User: What chemical problem does this site on a thioredoxin family protein pose for a minibinder?

Target sequence: MLDTLLRRIPKAVTLGAAFGLLASLPALASDLTLWMFEQTGCAYCERWKAEVGDAYAITEEGRTAPLQMTNIRDGVPEGLTVVSMPVFTPTFILARNGQEIGRIEGYPGEDFFWGLLNQMLDRAAETGHQPASN

Starting binder: QSPERYLSDFRKFREIAKKEDPAQLLAIIRQMIELIYESPEALEALEREHEEFAEEIRAGGNPEEIKMADEAEELFEEYKEKRRRQ

Predicted complex (target, then binder):
Amino acid sequence: MLDTLLRRIPKAVTLGAAFGLLASLPALASDLTLWMFEQTGCAYCERWKAEVGDAYAITEEGRTAPLQMTNIRDGVPEGLTVVSMPVFTPTFILARNGQEIGRIEGYPGEDFFWGLLNQMLDRAAETGHQPASN
Amino acid sequence: QSPERYLSDFRKFREIAKKEDPAQLLAIIRQMIELIYESPEALEALEREHEEFAEEIRAGGNPEEIKMADEAEELFEEYKEKRRRQ
Repeated sequence: MLDTLLRRIPKAVTLGAAFGLLASLPALASDLTLWMFEQTGCAYCERWKAEVGDAYAITEEGRTAPLQMTNIRDGVPEGLTVVSMPVFTPTFILARNGQEIGRIEGYPGEDFFWGLLNQMLDRAAETGHQPASN
Repeated sequence: QSPERYLSDFRKFREIAKKEDPAQLLAIIRQMIELIYESPEALEALEREHEEFAEEIRAGGNPEEIKMADEAEELFEEYKEKRRRQ
């Protein structure tokens, strides 16, 4: 008589919960943003746009850290924490979950820009593997 | 990676630089050096291009720009020493 009570646990309930959690994970995958602080009349900003900007979104770097542009006169955008207020245009700030983890001040040219950005992305990948979060 | 591509970037930078804030120019030059200093060939090539730029700056006579050029020369020496210590 005691063994009949243990067979009443429905097994189907556990499968639905696991499936629902997995379906929501892809929406949280992107954690990097490249913030470009710029302004009207910025000659280096216009050169970056002509040499890099049009293609940025379709590069591996651009998919890893999508670009957001902001005017330096508007201050630091909501949701971004910086090490120091940008004072040059362009200034590029790499942020993970809204926290500055690196920057490029100015535009040194196309090959230097890609070299500097890839250095920052490589460091971000190393530190992002196991955050020391407490 | 090619020194020639970095030199092309620096030459384009020089063409705009005369209209920019000396502090911004120094920040740009520091980042260029930081990227490439572990290559003696690339660092020497960039330093030669900077020497030409510094001569143009000194000929212009602007004290803030001359100070920037002198500070950039100090950066080249700093990073040569940093490489030797590694």

Reply: The binder has to cover exposed greasy side chains while accommodating charges and backbone groups beside them. Its first helix meets the target's Tyr44, Asp111 and Phe112, and its second runs from the target's Phe88 past Pro108 to Leu116. Every structure and binding verdict here comes from computation, not measurement.

User: Should I expect Phe13Leu with Ala27Met to boost binding?

Reply: No, expect a large decline. The binder's Phe13 rests against target Tyr44, whereas leucine only grazes Tyr44 and Tyr107. Met27 keeps alanine's contact with target Phe88 and adds Glu105. Lost aromatic packing is a plausible cause, though neither substitution is tested alone.

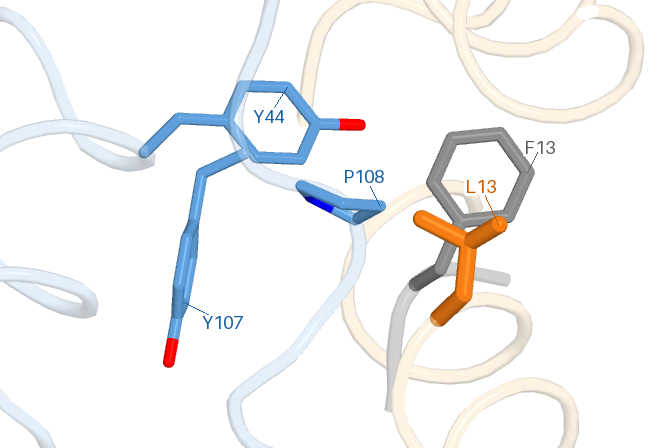
Phe13Leu near Tyr44, Tyr107 and Pro108, with the old side chain gray, the new orange and target residues blue. Throughout, dashed lines are the polar contacts of just the one model drawn; a bond that most other predictions lack is treated as absent in the text.

User: My colleague thinks Leu35Phe binds more poorly than the incumbent. Is that so?

Reply: No, it is predicted to bind more strongly, and becomes the incumbent. Leucine covers target Phe112, Gly115 and Leu116; phenylalanine also reaches Gln119, probably spreading better over the opening that glycine leaves. Elsewhere, binder Glu15 gains a salt bridge to target Arg47, and binder Leu25 meets target Tyr44.

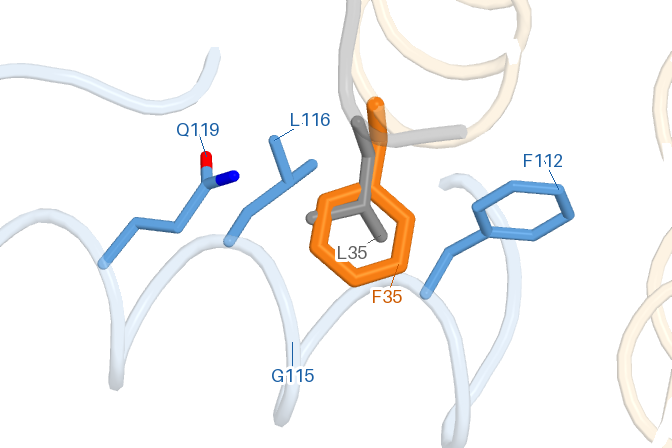
Leu35Phe beside target Phe112, Gly115, Leu116 and Gln119.

User: Any binding benefit from Glu20Leu with Phe35Trp?

Reply: None, the pair is a major predicted liability. Leu20 still touches target Tyr44, and Trp35 adds target Asp111. However, binder Tyr6 leaves target Asp111 and Phe112, and binder Asp9 loses its hydrogen bond to target Glu110. The bigger ring may crowd the first helix, but Leu20 could also be responsible.

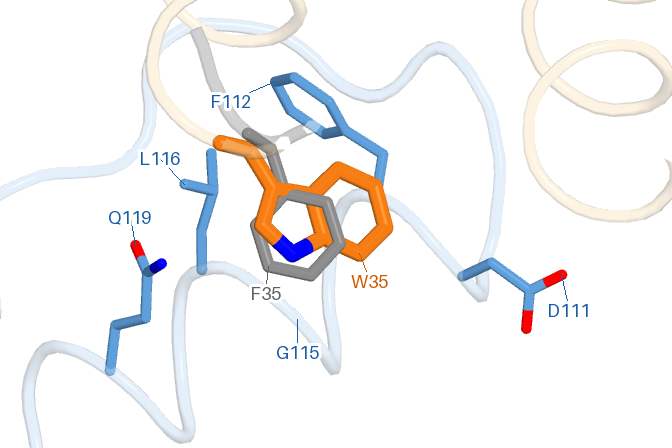
Phe35Trp with target Asp111, Phe112, Gly115, Leu116 and Gln119.

User: Does binding survive Ala23Tyr with Leu25Phe intact?

Reply: Yes, it is predicted to be about the same, so the incumbent stays. Tyr23 sits against target Phe88 as alanine does, while Phe25 gives up leucine's contact with target Tyr44. Binder Gln24 picks up that tyrosine, perhaps compensating.

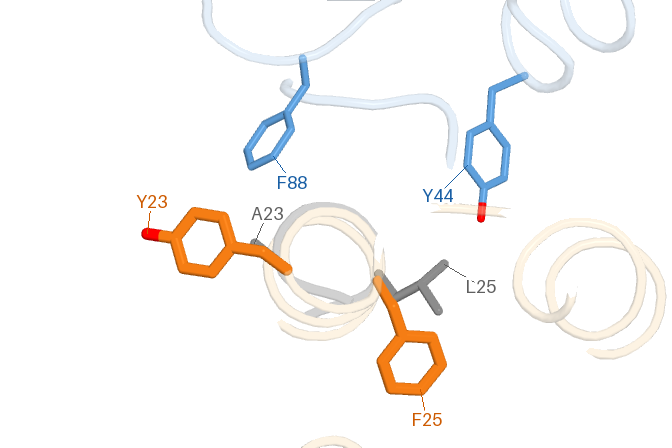
Ala23Tyr and Leu25Phe with target Tyr44 and Phe88.

User: What is the effect of Tyr6Phe?

Reply: Neutral, as modelled, and it is not kept. Either ring lies against target Asp111 and Phe112, suggesting the hydroxyl is dispensable. Binder Asp9 loses some hydrogen bonding, possibly offset by extra packing around target Pro108 and Phe112.

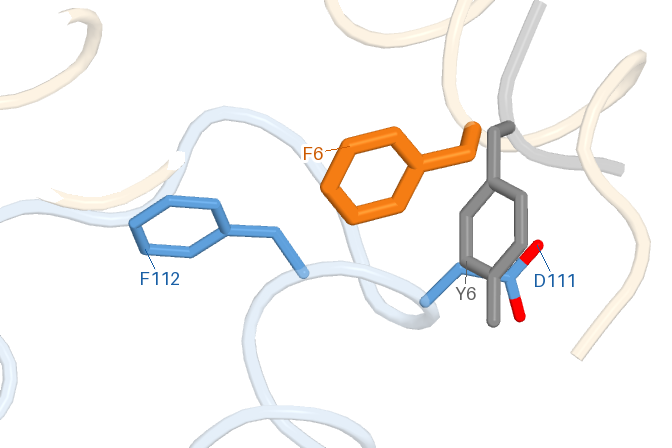
Tyr6Phe beside target Asp111 and Phe112.

User: Should I expect a boost from Asp9Tyr with Glu20Gln?

Reply: No, expect a steep drop. Binder Asp9 hydrogen-bonds to the backbone of target Glu110, Asp111 and Phe112, where a helix begins and free NH groups welcome a carboxylate. Tyrosine forfeits those bonds and merely touches Phe112. Gln20 retains contact with target Tyr44, making position 9 the likelier cause.

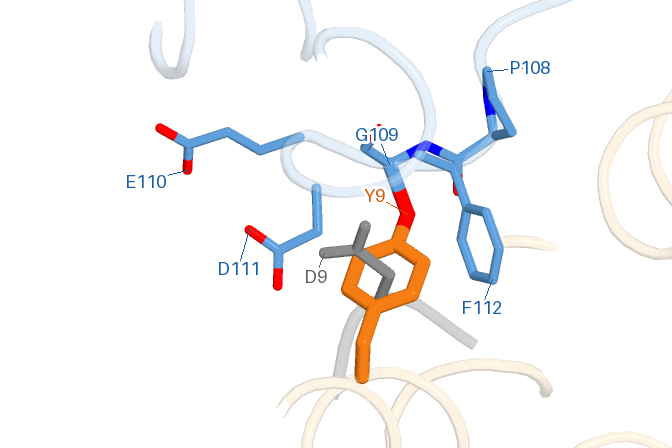
Asp9Tyr beside the target stretch from Pro108 to Phe112.

User: Is my colleague right that Asp9Leu with Ala23Ser weakens binding?

Reply: Yes, the prediction is far worse, with no reliable placement of the binder, so new contacts cannot be read. Leucine's side chain cannot accept aspartate's hydrogen bonds, which may explain it, although Ser23 also replaces an alanine facing target Phe88.

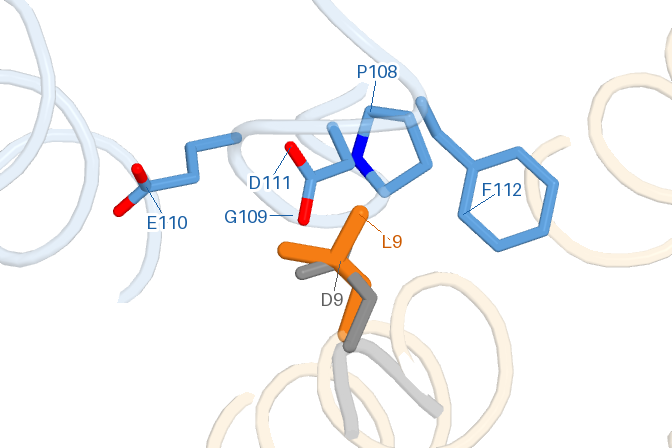
Asp9Leu, overlaid on the earlier design's pose, near target Pro108 through Phe112.

User: Any benefit from Glu20Arg?

Reply: None, it is a severe predicted liability. Arginine still touches target Tyr44, but the binder's Glu15 salt bridge and Leu25 packing disappear. A positive charge may be unwelcome on the side of the site that holds target Arg47.

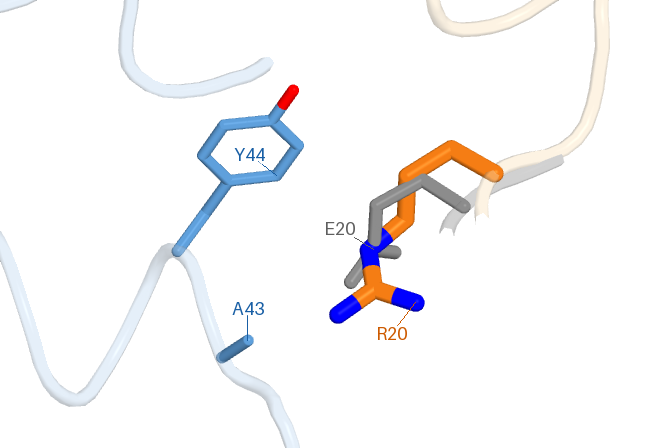
Glu20Arg near target Ala43 and Tyr44.

User: Does binding survive Ala17Val?

Reply: No, it weakens sharply in the prediction. Both residues only brush target Tyr44, yet the same Glu15 and Leu25 contacts vanish. This binder loop may have little room for a larger side chain.

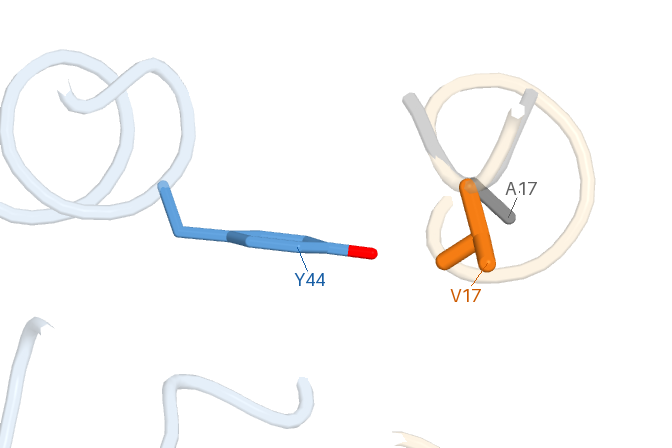
Ala17Val near target Tyr44.

User: What is the effect of Ile28Leu?

Reply: Negative, and the computed loss is large. Binder Ile28 nestles among target Tyr44, Gly106 and Pro108; leucine trades Tyr44 for Tyr107. Binder Lys12 and Glu15 also lose their bonds to target Arg47. Since the two residues are isomers, shape seems to matter beyond greasiness.

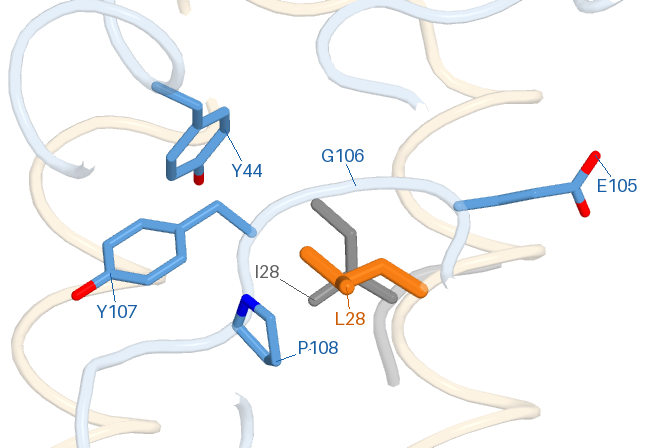
Ile28Leu with target Tyr44 and Glu105 through Pro108.

User: Should I expect Met32Leu with Phe35Ala to help binding?

Reply: No, expect a decline. Leu32 keeps target Phe112 but loses Pro108. Ala35 abandons the ring's packing, leaving a backbone hydrogen bond to target Gln119, and the binder shifts position. Both substitutions remove nonpolar contact, so either could contribute.

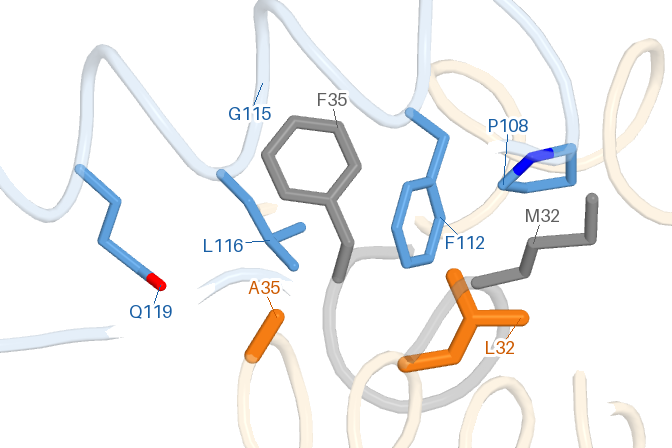
Phe35Ala and Met32Leu with target Pro108, Phe112, Gly115, Leu116 and Gln119.

User: My colleague suspects Pro40Glu with Glu74Arg binds more poorly. Do you agree?

Reply: No, predicted binding improves, making this candidate the incumbent. These positions, in the binder's third and fourth helices, have no lasting contact with the target before or after, so contacts do not explain the gain.

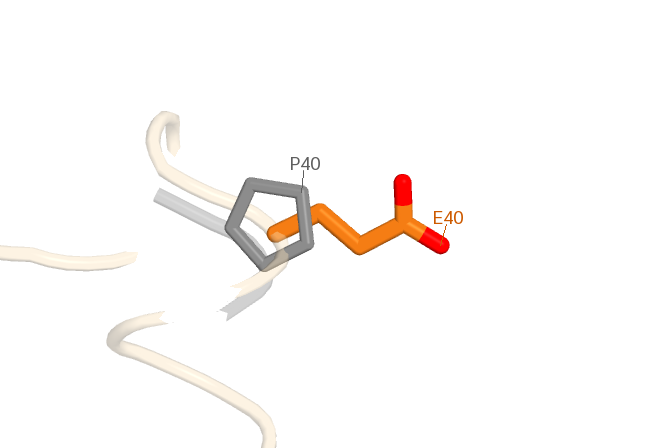
Pro40Glu, with no target residue close enough to draw.

User: Any benefit from Pro3Ile with Glu20Gln?

Reply: Yes, a predicted benefit, and both are carried forward. Position 3, in the first helix, stays clear of the target, while Gln20 touches target Tyr44 just as glutamate does. The contacts reveal no cause, and neither substitution earns credit alone. Glutamine's tolerance here does strengthen the suspicion against Asp9Tyr.

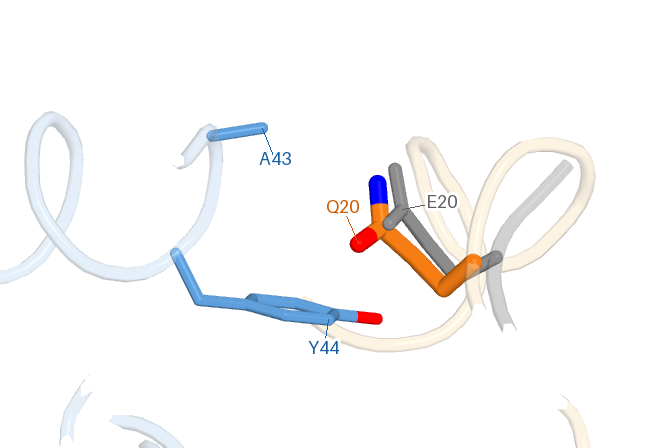
Glu20Gln near target Ala43 and Tyr44.

User: Does binding come through Leu25Met with Ile28Pro intact?

Reply: No, it is predicted to weaken. Met25 loses target Tyr44, and Pro28 only skims target Glu105 and Gly106, vacating isoleucine's place between Tyr44 and Pro108. Proline may also distort the second helix, though its share of the loss is uncertain.

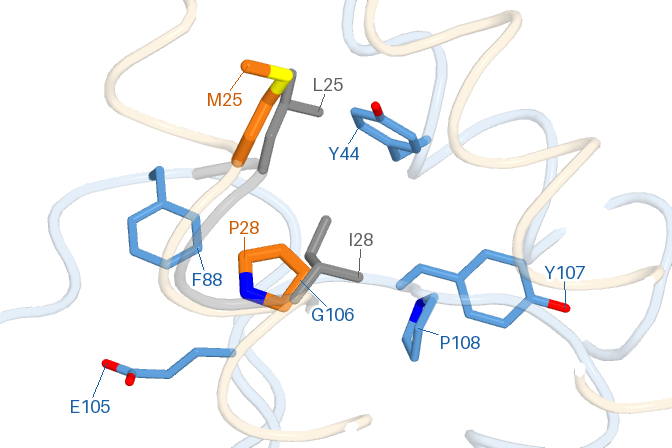
Ile28Pro and Leu25Met with target Tyr44, Phe88 and Glu105 through Pro108.

User: And the effect of Arg5Lys?

Reply: Neutral, by prediction, so the incumbent stands. Both side chains lie against target Asp111, and either presumably offers a long, positive partner for that acid.

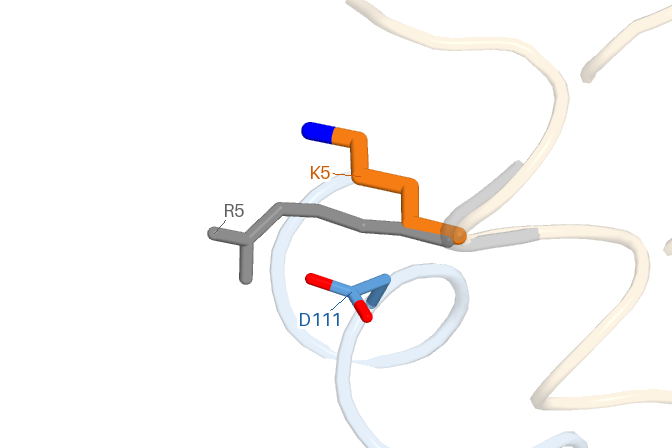
Arg5Lys beside target Asp111.

User: Should I expect Ala17Glu with Asp21Asn to boost binding?

Reply: No, expect a large decline. Glu17 gains packing and a hydrogen bond with target Tyr44, while Asn21 loses a faint contact with target Phe88. Binder Lys12 and Phe13, however, lose backbone hydrogen bonds to target Arg47 and Tyr44. As with valine, extra bulk at 17 may disturb its neighbours, though Asn21 could contribute.

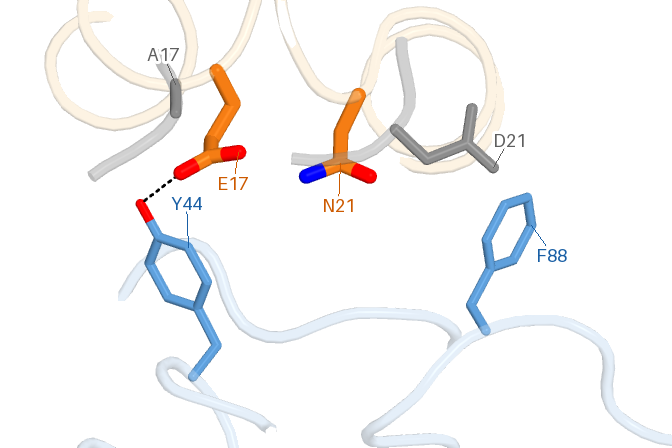
Ala17Glu and Asp21Asn with target Tyr44 and Phe88.

User: Is my colleague correct that Asp9Asn with Ile28Lys binds more poorly?

Reply: Yes, far more poorly in the prediction, which finds no dependable binding arrangement. Asparagine removes the charge facing the target's helix start, and lysine puts a charge into isoleucine's nonpolar niche. Either might be enough.

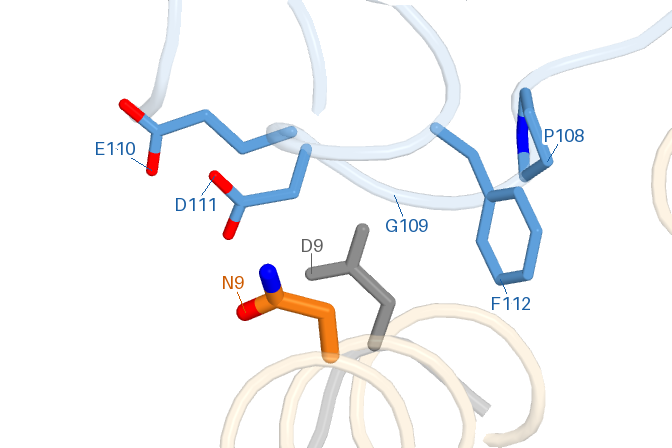
Asp9Asn, overlaid on the earlier design's pose, near target Pro108 through Phe112.

User: Which design comes out best overall?

Reply: The one carrying Pro3Ile, Glu20Gln, Leu35Phe, Pro40Glu and Glu74Arg. It is predicted to bind far better than the start, with a confidently modelled interface.

Final binder: QSIERYLSDFRKFREIAKKQDPAQLLAIIRQMIEFIYESEEALEALEREHEEFAEEIRAGGNPEEIKMADEAERLFEEYKEKRRRQ

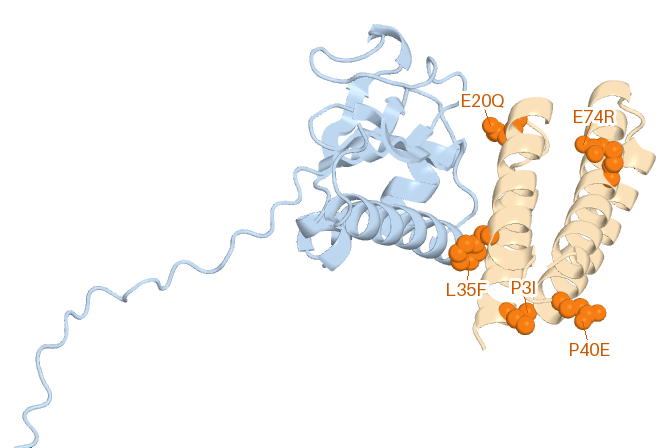
The final complex, with the target pale blue, the binder pale orange and side chains that differ from the start as orange spheres.

User: What does this target want from a binder?

Reply: The predictions favor phenylalanine at binder position 35, over target Phe112, Gly115 and Leu116, and isoleucine at 28, between target Tyr44 and Pro108. Alanine at 17 and glutamine or glutamate at 20 suit the loop by target Tyr44. Changes confined to single positions argue against Val17, Arg20 and Leu28, while allowing either tyrosine or phenylalanine at 6 and arginine or lysine at 5.

The predictions also favor keeping binder Asp9 against the target backbone at 110 to 112, Phe13 on target Tyr44, and Met32 on target Pro108 and Phe112, though that evidence comes from paired substitutions. Avoid adding bulk simply to gain a contact, since candidates with Trp35 or Glu17 gain locally yet lose established hydrogen bonds and fare far worse in the models.